A nanobody against a Caldivirga sterol-binding domain protein

The target was a sterol-binding domain protein from Caldivirga: MDLRYLSMSTSNDPYALIEAKVKEAEKLLSNVKGVKVFQFKGNDYEPFYVMVNNGSLTINKGIHSNPTLTIQVSGDVLAKLLNGQMDPVQAYLSGLIRLSGDLMEAMTLVSLITH

The starting binder was a nanobody: QVQLQESGGGLEQPGGSLRLSCATSGVLSDLPFVGWYRQAPGKQRELVATFFANGYTRYADFVEGRFTISRDNAKNTVYLQMNGLRPEDTAVYYCHALKFDNERNSGDQYWGQGTQVTVSS

Backbone model:
């Protein structure tokens, strides 16, 4: 792969960053069974959700009617988490991430945002 | 309530090894995170390593491959194997866990009392 093209996608857009992570995460999550929906919301980006369907991942703009877990997080914090610049446990404990829904699914979320 | 009890600290020489243990009073696999923090005199407490219930692990950059976190679910115990010890690893090491409460939509933190690790020549 020619690394010269990577500079064209340097934005901190949370949707674009997650879309890149989805492709990397599919192999790590291939054994996940059933349907899980991770809804992302913040004040500074268009809401989107990641759907995991028996190990297959899609990303969709908008708000899902019945998410498994909702993650409230600013775009800046989400970008730092996705780039490995912030510890997800500490971000949660300090209130930078708010979670609602099935909190036990947070462990699947860790796989989406870290490697 | 979760109780955490550390053990395995002590005095070691540079380049030496120690294995820390953290016994938990509850079912270890029900805790989303269990990990280790350390605090040297006059410094802030800092993350060392985390073991997530799904088997994933995360290490602070300063670990540099020298420490390994692991778990034994049958014994409800998390371990930190510390190799290549350096004087700057001298600190009190604390076990830390989070437990979710879905009814209150919250996460509760638990800390052990700490175990002293001292590295000197």
């Amino acid at each position: 792969m020619d690394l010269r093209y990577l500079s064209m996608s340097t934005s901190n857009d949370p949707y674009a960053l997650i879309e890149a992570k989805v492709k990397e995460a599919e192999k790590l999550l291939s054994n996940v069974k059933g349907v899980k929906v991770f809804q992302f919301k913040g004040n500074d980006y268009e809401p989107f959700y990641v759907m995991v369907n028996n190990g297959s991942l899609t990303i969709n703009k908008g708000i899902h009617s019945n998410p498994t877990l909702t993650i409230q997080v600013s775009g800046d914090v989400l970008a730092k988490l996705l780039n490995g610049q912030m510890d997800p446990v500490q971000a949660y404990l300090s209130g930078l991430i708010r979670l609602s829904g099935d909190l036990m699914e947070a462990m699947t979320l860790v796989s989406l945002i870290t490697h | 309530q979760v109780q955490l009890q550390e053990s395995g600290g002590g005095l070691e020489q540079p380049g030496g090894s120690l294995r820390l243990s953290c016994a938990t009073s509850g079912v270890l696999s029900d805790l989303p995170f269990v990990g280790w923090y350390r605090q040297a005199p006059g410094k802030q407490r800092e993350l060392v390593a985390t073991f997530f219930a799904n088997g994933y692990t995360r290490y602070a950059d300063f670990v540099e491959g020298r420490f390994t976190i692991s778990r034994d679910n049958a014994k409800n115990t998390v371990y930190l194997q510390m190799n290549g010890l350096r004087p700057e690893d001298t600190a009190v090491y604390y076990c830390h866990a989070l437990k979710f409460d879905n009814e209150r939509n919250s996460g509760d933190q638990y800390w052990g009392q700490g175990t002293q690790v001292t590295v000197s020549s």

The site centred on helical stretches of the target: Pro88, Val89, Gln90, Tyr92 and Leu93 on one, and Leu103, Met104, Ala106, Met107, Val110 and Ser111 on another. Around this largely hydrophobic surface lay Asp87, Leu99, Thr114 and His115. Numbering runs sequentially along each chain and follows no antibody scheme. Every structure and every change in binding was computed, not measured.

Trial 1. Pro32Tyr replaced a CDR1 proline that rested against the target's Met107. Introducing it sharply decreased the predicted affinity. No reliable pose emerged, perhaps because a large ring had no room so near the target helix.

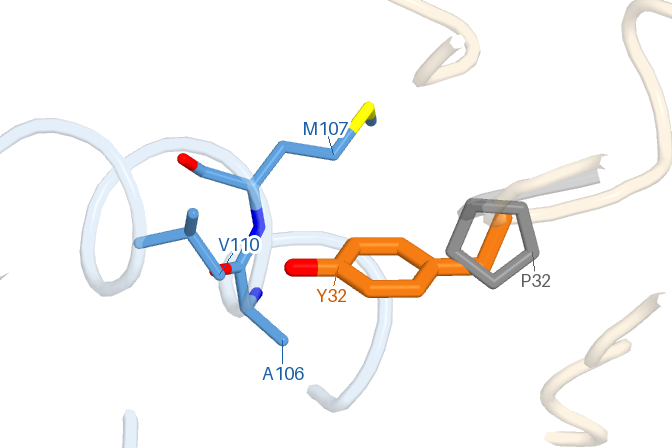
Pro32Tyr near the target's Ala106, Met107 and Val110, with the old side chain gray, the new one orange and target residues blue. Dashes in these pictures mark polar contacts in a single prediction; the description keeps to bonds found in a majority of the models.

Trial 2. Ala53Lys/Asn105Pro changed a CDR2 alanine with no steady contact and a CDR3 asparagine that touched the target's Ser100 and hydrogen-bonded to its Leu99 backbone. With both swaps, binding was likely to be far poorer, and the pose was uncertain. Proline cannot donate a hydrogen bond, and lysine adds bulk and charge, so either could have been responsible.

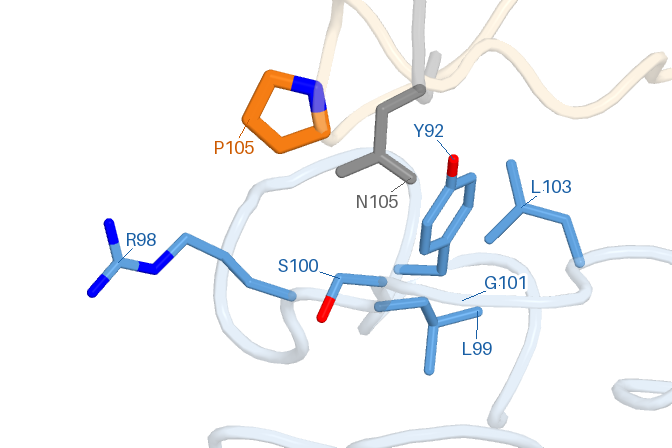
Asn105Pro, laid onto the starting pose, near the target's Leu99, Ser100 and Gly101.

Trial 3. Pro32Trp returned to the proline beside the target's Met107. Per the model, it probably lowered affinity greatly. As with tyrosine, there was no dependable pose, which suggested that this position had little space for aromatics.

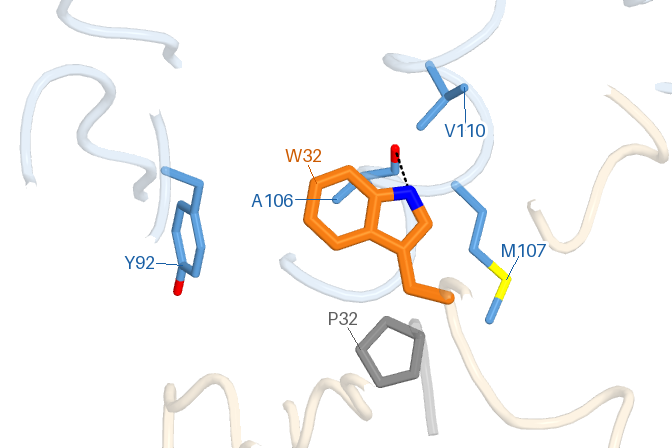
Pro32Trp near the target's Tyr92, Met107 and Val110.

Trial 4. Phe52Tyr added a hydroxyl to a CDR2 ring lying on the target's Val89. Against the starting design, predicted binding was stronger, and this variant became the current lead. The tyrosine kept Val89 and also reached Pro88 and Val110. The binder's Phe100 gained the target's Leu99, while its Arg58 left Pro88. The ring seemed to bridge the two helices, with a polar tip suited to the edge near Asp87.

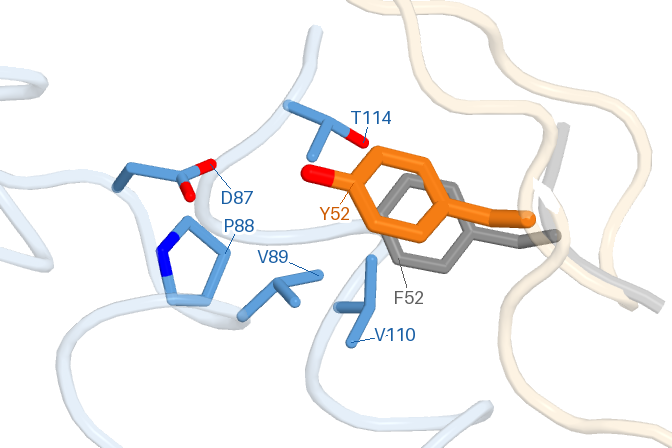
Phe52Tyr among the target's Asp87, Pro88, Val89 and Val110.

Trial 5. Pro32Gly removed the proline ring, which now touched the target's Met104 and Met107. The swap left predicted affinity about unchanged and was not kept. Glycine only grazed Met107, and the binder's Tyr56 lost the target's Thr114. The proline's contacts were apparently dispensable: position 32 tolerated shrinking much better than growing.

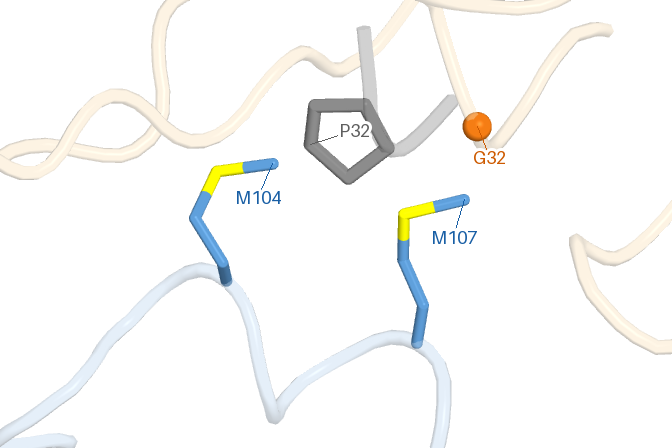
Pro32Gly beside the target's Met104 and Met107.

Trial 6. Asn105Ser/Gln109Phe altered two CDR3 residues, which lay against the target's Ser100 and Leu93 respectively. Binding was expected to be much poorer than for the current lead, and no trustworthy pose was found. Serine may have been too short or phenylalanine too bulky; the pair could not tell us which.

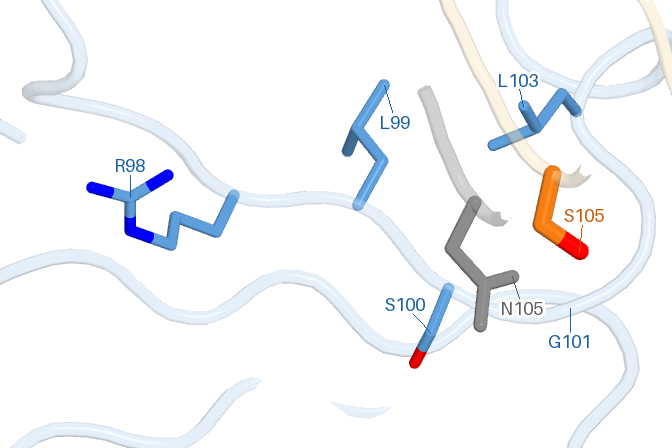
Asn105Ser near the target's Leu99, Ser100 and Gly101.

Trial 7. Asn102Ser/Asn105Pro replaced both CDR3 asparagines. Asn102 had touched the target's Leu103 and hydrogen-bonded to its backbone, while Asn105 had touched Ser100. The model suggested a steep fall in affinity, with no settled pose. A shorter serine might have missed the backbone bond, or proline might have bent the loop.

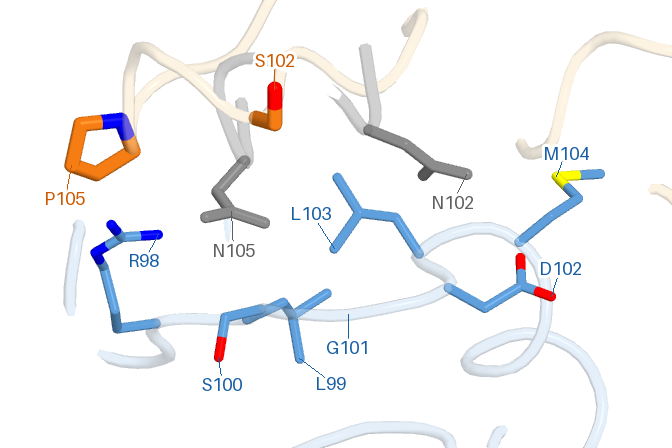
Asn102Ser/Asn105Pro, laid onto the earlier design's pose, near the target's Ser100, Asp102 and Leu103.

Trial 8. Pro32Gly/Tyr56Leu changed the proline on the target's Met104 and Met107, along with a CDR2 tyrosine on Ser111, Thr114 and His115. Compared with the current lead, modelled binding was stronger, and both swaps were carried forward. Glycine again only brushed Met107, and leucine kept Thr114 and His115. Since glycine alone had been neutral, the gain probably came from leucine, whose compact side chain may have fitted better against the end of the target chain.

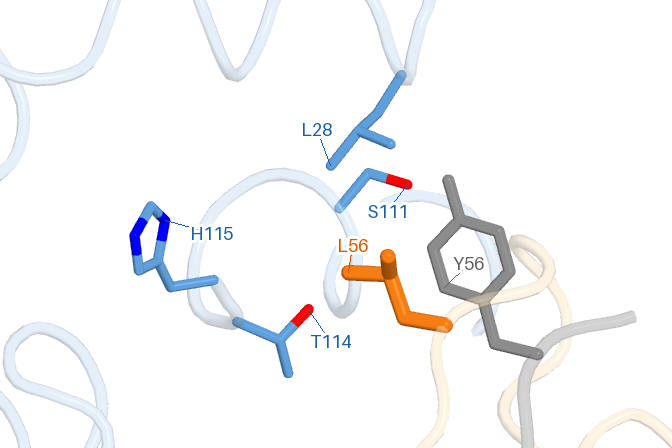
Tyr56Leu near the target's Leu28, Ser111, Thr114 and His115.

Trial 9. Leu31Ile/Asp108Ser changed one residue in CDR1 and one in CDR3, neither in steady contact with the target. Introducing them increased the predicted affinity, making this the current lead. Neither new residue made steady contact either, though the binder's Leu98 gained the target's Val89. An indirect effect on loop shape or charge was possible, but the contacts did not explain the gain or assign it to either swap.

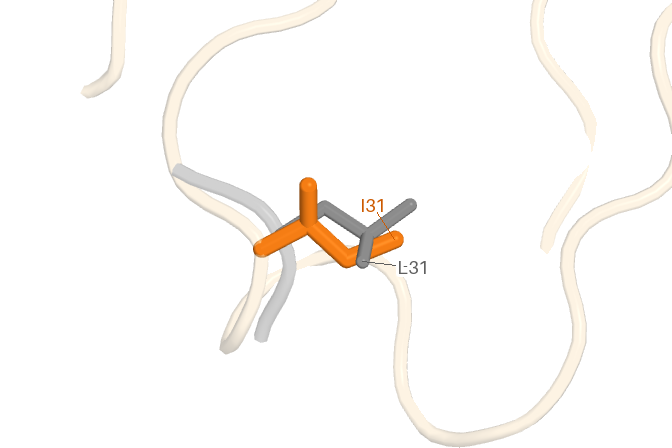
Leu31Ile, with no target residue close enough to be drawn.

Trial 10. Leu98Tyr/Gln109Phe put aromatics in place of a CDR3 leucine on the target's Val89 and Tyr92 and the glutamine on Leu93. With these swaps, binding was likely to be far poorer, and the complex could not be placed with confidence. Two rings may have crowded the same helix. Gln109Phe had now appeared in two large predicted losses, though never alone.

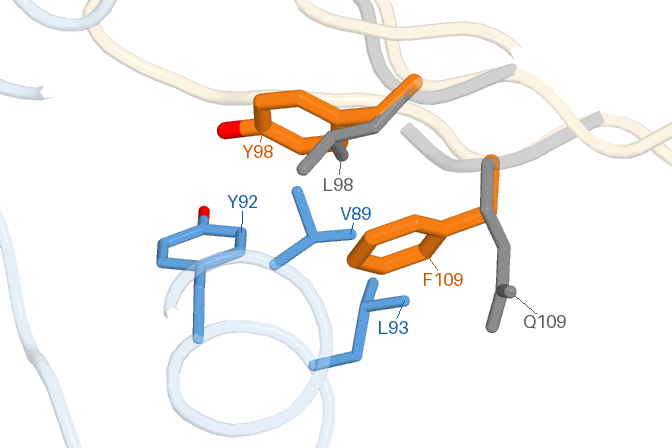
Leu98Tyr/Gln109Phe, laid onto the earlier design's pose, near the target's Val89, Tyr92 and Leu93.

Trial 11. Tyr52Asp/Phe100Tyr changed two of the binder's rings. Tyr52 had covered the target's Pro88, Val89 and Val110 and by now hydrogen-bonded to Asp87; Phe100 had sat among Tyr92, Leu99, Leu103 and Ala106. Per the model, affinity probably dropped a long way, and the pose was unresolved. Aspartate would have given up the ring and brought negative charge near Asp87, while the new hydroxyl at 100 would have faced a greasy pocket. Either could have done the damage.

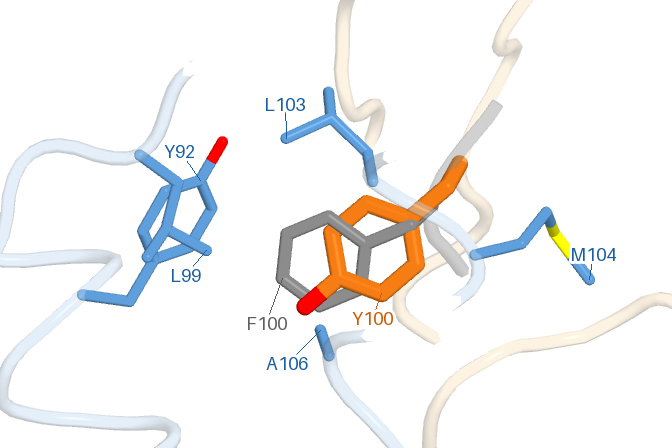
Phe100Tyr among the target's Tyr92, Leu99, Leu103 and Ala106.

Trial 12. Arg58His shortened a CDR2 residue that lay along the target's Asp87 and hydrogen-bonded to the Gly84 backbone. Next to the current lead, predicted binding was weaker. Histidine still touched Asp87 but lost the backbone bond, and new contacts from the binder's Asn54 to Ser111 and Thr114 did not make up for it. Arginine's reach and positive charge probably suited this acidic loop.

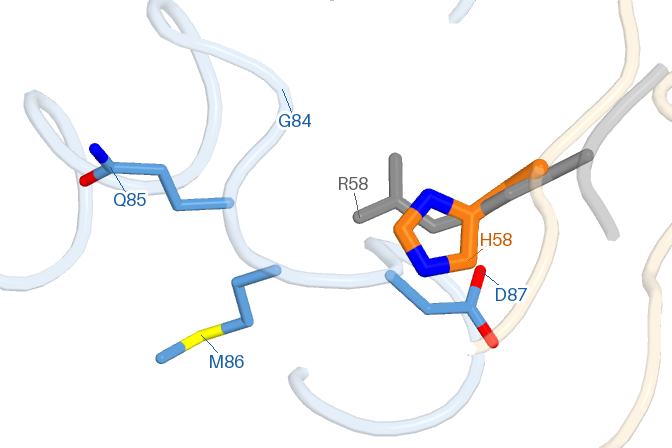
Arg58His beside the target's Gly84, Gln85, Met86 and Asp87.

Trial 13. Leu56Phe/Phe100His replaced the leucine on the target's Leu28, Thr114 and His115 and the phenylalanine in the pocket of Tyr92, Leu99, Leu103 and Ala106. Introducing the pair greatly decreased the computed affinity. The pose shifted, leaving Phe56 with only His115, and His100 with Asp102 and Leu103. The binder's Phe33 and Asn54 lost Val110, and its Ala53 lost Met107. A polar ring in the pocket, a bulkier residue at 56, or both may have unseated the nanobody.

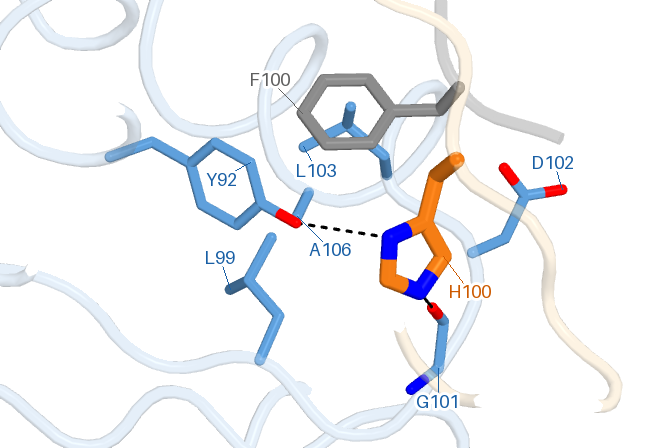
Phe100His near the target's Tyr92, Leu99, Asp102 and Leu103.

Trial 14. Tyr52Arg/Asn54Asp put two charges into CDR2. Tyr52 had contacted the target's Asp87, Pro88, Val89 and Val110, while Asn54 had touched Val110 and hydrogen-bonded to Ser111. Binding was expected to be far poorer. Arginine kept Val110 and bonded to Thr114 but left the other three, and aspartate scarcely reached Ser111. The binder's Arg58 also lost Asp87. Charged groups seemed ill suited to this hydrophobic stretch, though their separate effects were unknown.

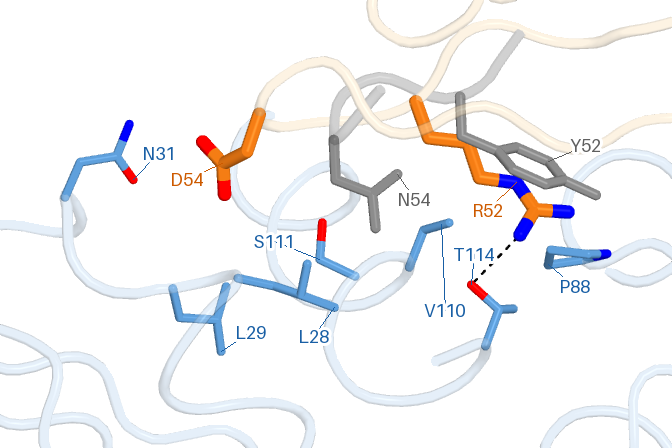
Tyr52Arg/Asn54Asp near the target's Pro88, Val110, Ser111 and Thr114.

Trial 15. Ser106Ile enlarged a CDR3 residue that only skimmed the target's Tyr92 and Leu103. According to the model, it probably did not alter affinity much, and it was not kept. Isoleucine stayed just as marginal, and the binder's framework Leu47 lost the target's Gln90. The extra hydrophobic bulk apparently found nothing to fill.

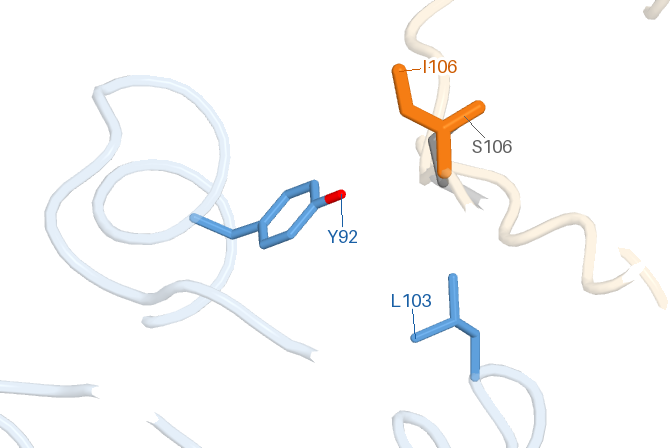
Ser106Ile near the target's Tyr92 and Leu103.

Trial 16. Gln109Leu made the CDR3 residue on the target's Leu93 hydrophobic. Against the current lead, predicted binding was much weaker. Leucine still touched Leu93, but across the interface the binder's Tyr52 lost Pro88, Asn54 lost Val110, and Arg58 lost its bond to Gly84. Glutamine may have helped set the binder's angle, although the local contacts did not show how.

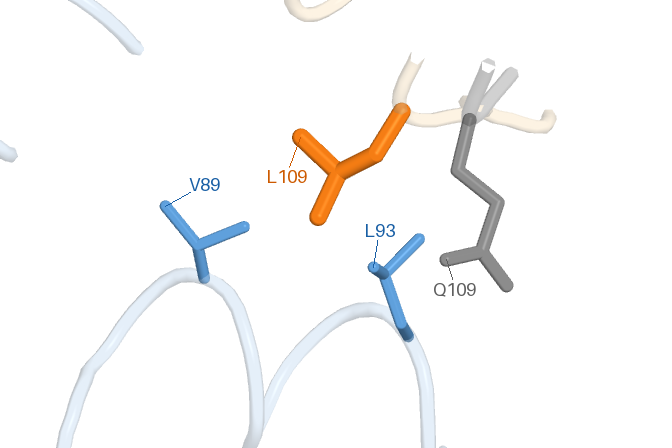
Gln109Leu near the target's Val89 and Leu93.

The best design overall came from trial 9 and carried Leu31Ile/Pro32Gly/Phe52Tyr/Tyr56Leu/Asp108Ser. It was predicted to bind far better than the start, with a confidently modelled interface. Its sequence was: QVQLQESGGGLEQPGGSLRLSCATSGVLSDIGFVGWYRQAPGKQRELVATFYANGLTRYADFVEGRFTISRDNAKNTVYLQMNGLRPEDTAVYYCHALKFDNERNSGSQYWGQGTQVTVSS

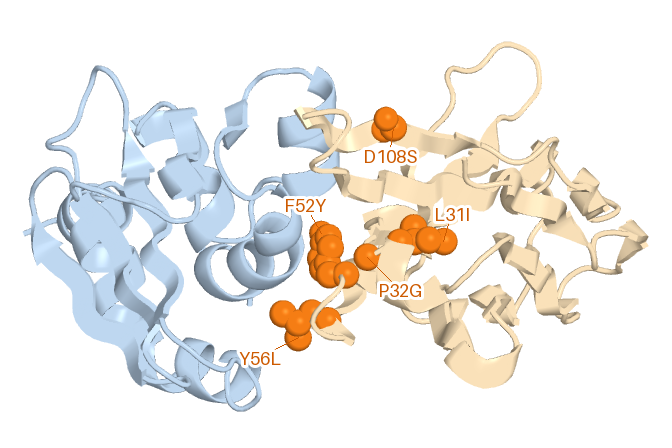
The final complex, with the target pale blue, the binder pale orange and the side chains that differ from the start as orange spheres.

So what did this target want? The predictions favored a hydrophobic centre with polar anchors around it. On the binder, Tyr52 covered the target's Pro88, Val89 and Val110 while bonding to Asp87, and Phe100 filled the pocket between Tyr92, Leu99, Leu103 and Ala106. Phe33, Ala53 and Leu98 completed the centre, and a compact leucine suited position 56. At the edges, the predictions favored a long, positive Arg58 by the target's Gly84 and Asp87, and a polar Gln109 by Leu93. The binder's Asn54 and Asn102 supplied hydrogen bonds to Ser111 and to Asp102 and Leu103, respectively. Ile31 and Ser108 helped as a pair, for unclear reasons.

The clearest things to avoid in the binder were large aromatics at 32, histidine at 58 and leucine at 109. Charges at 52 and 54, more polar rings at 100, aromatics at 98 and 109, and replacements for Asn102 or Asn105 were also disfavored, but only in paired swaps, so those warnings were less certain.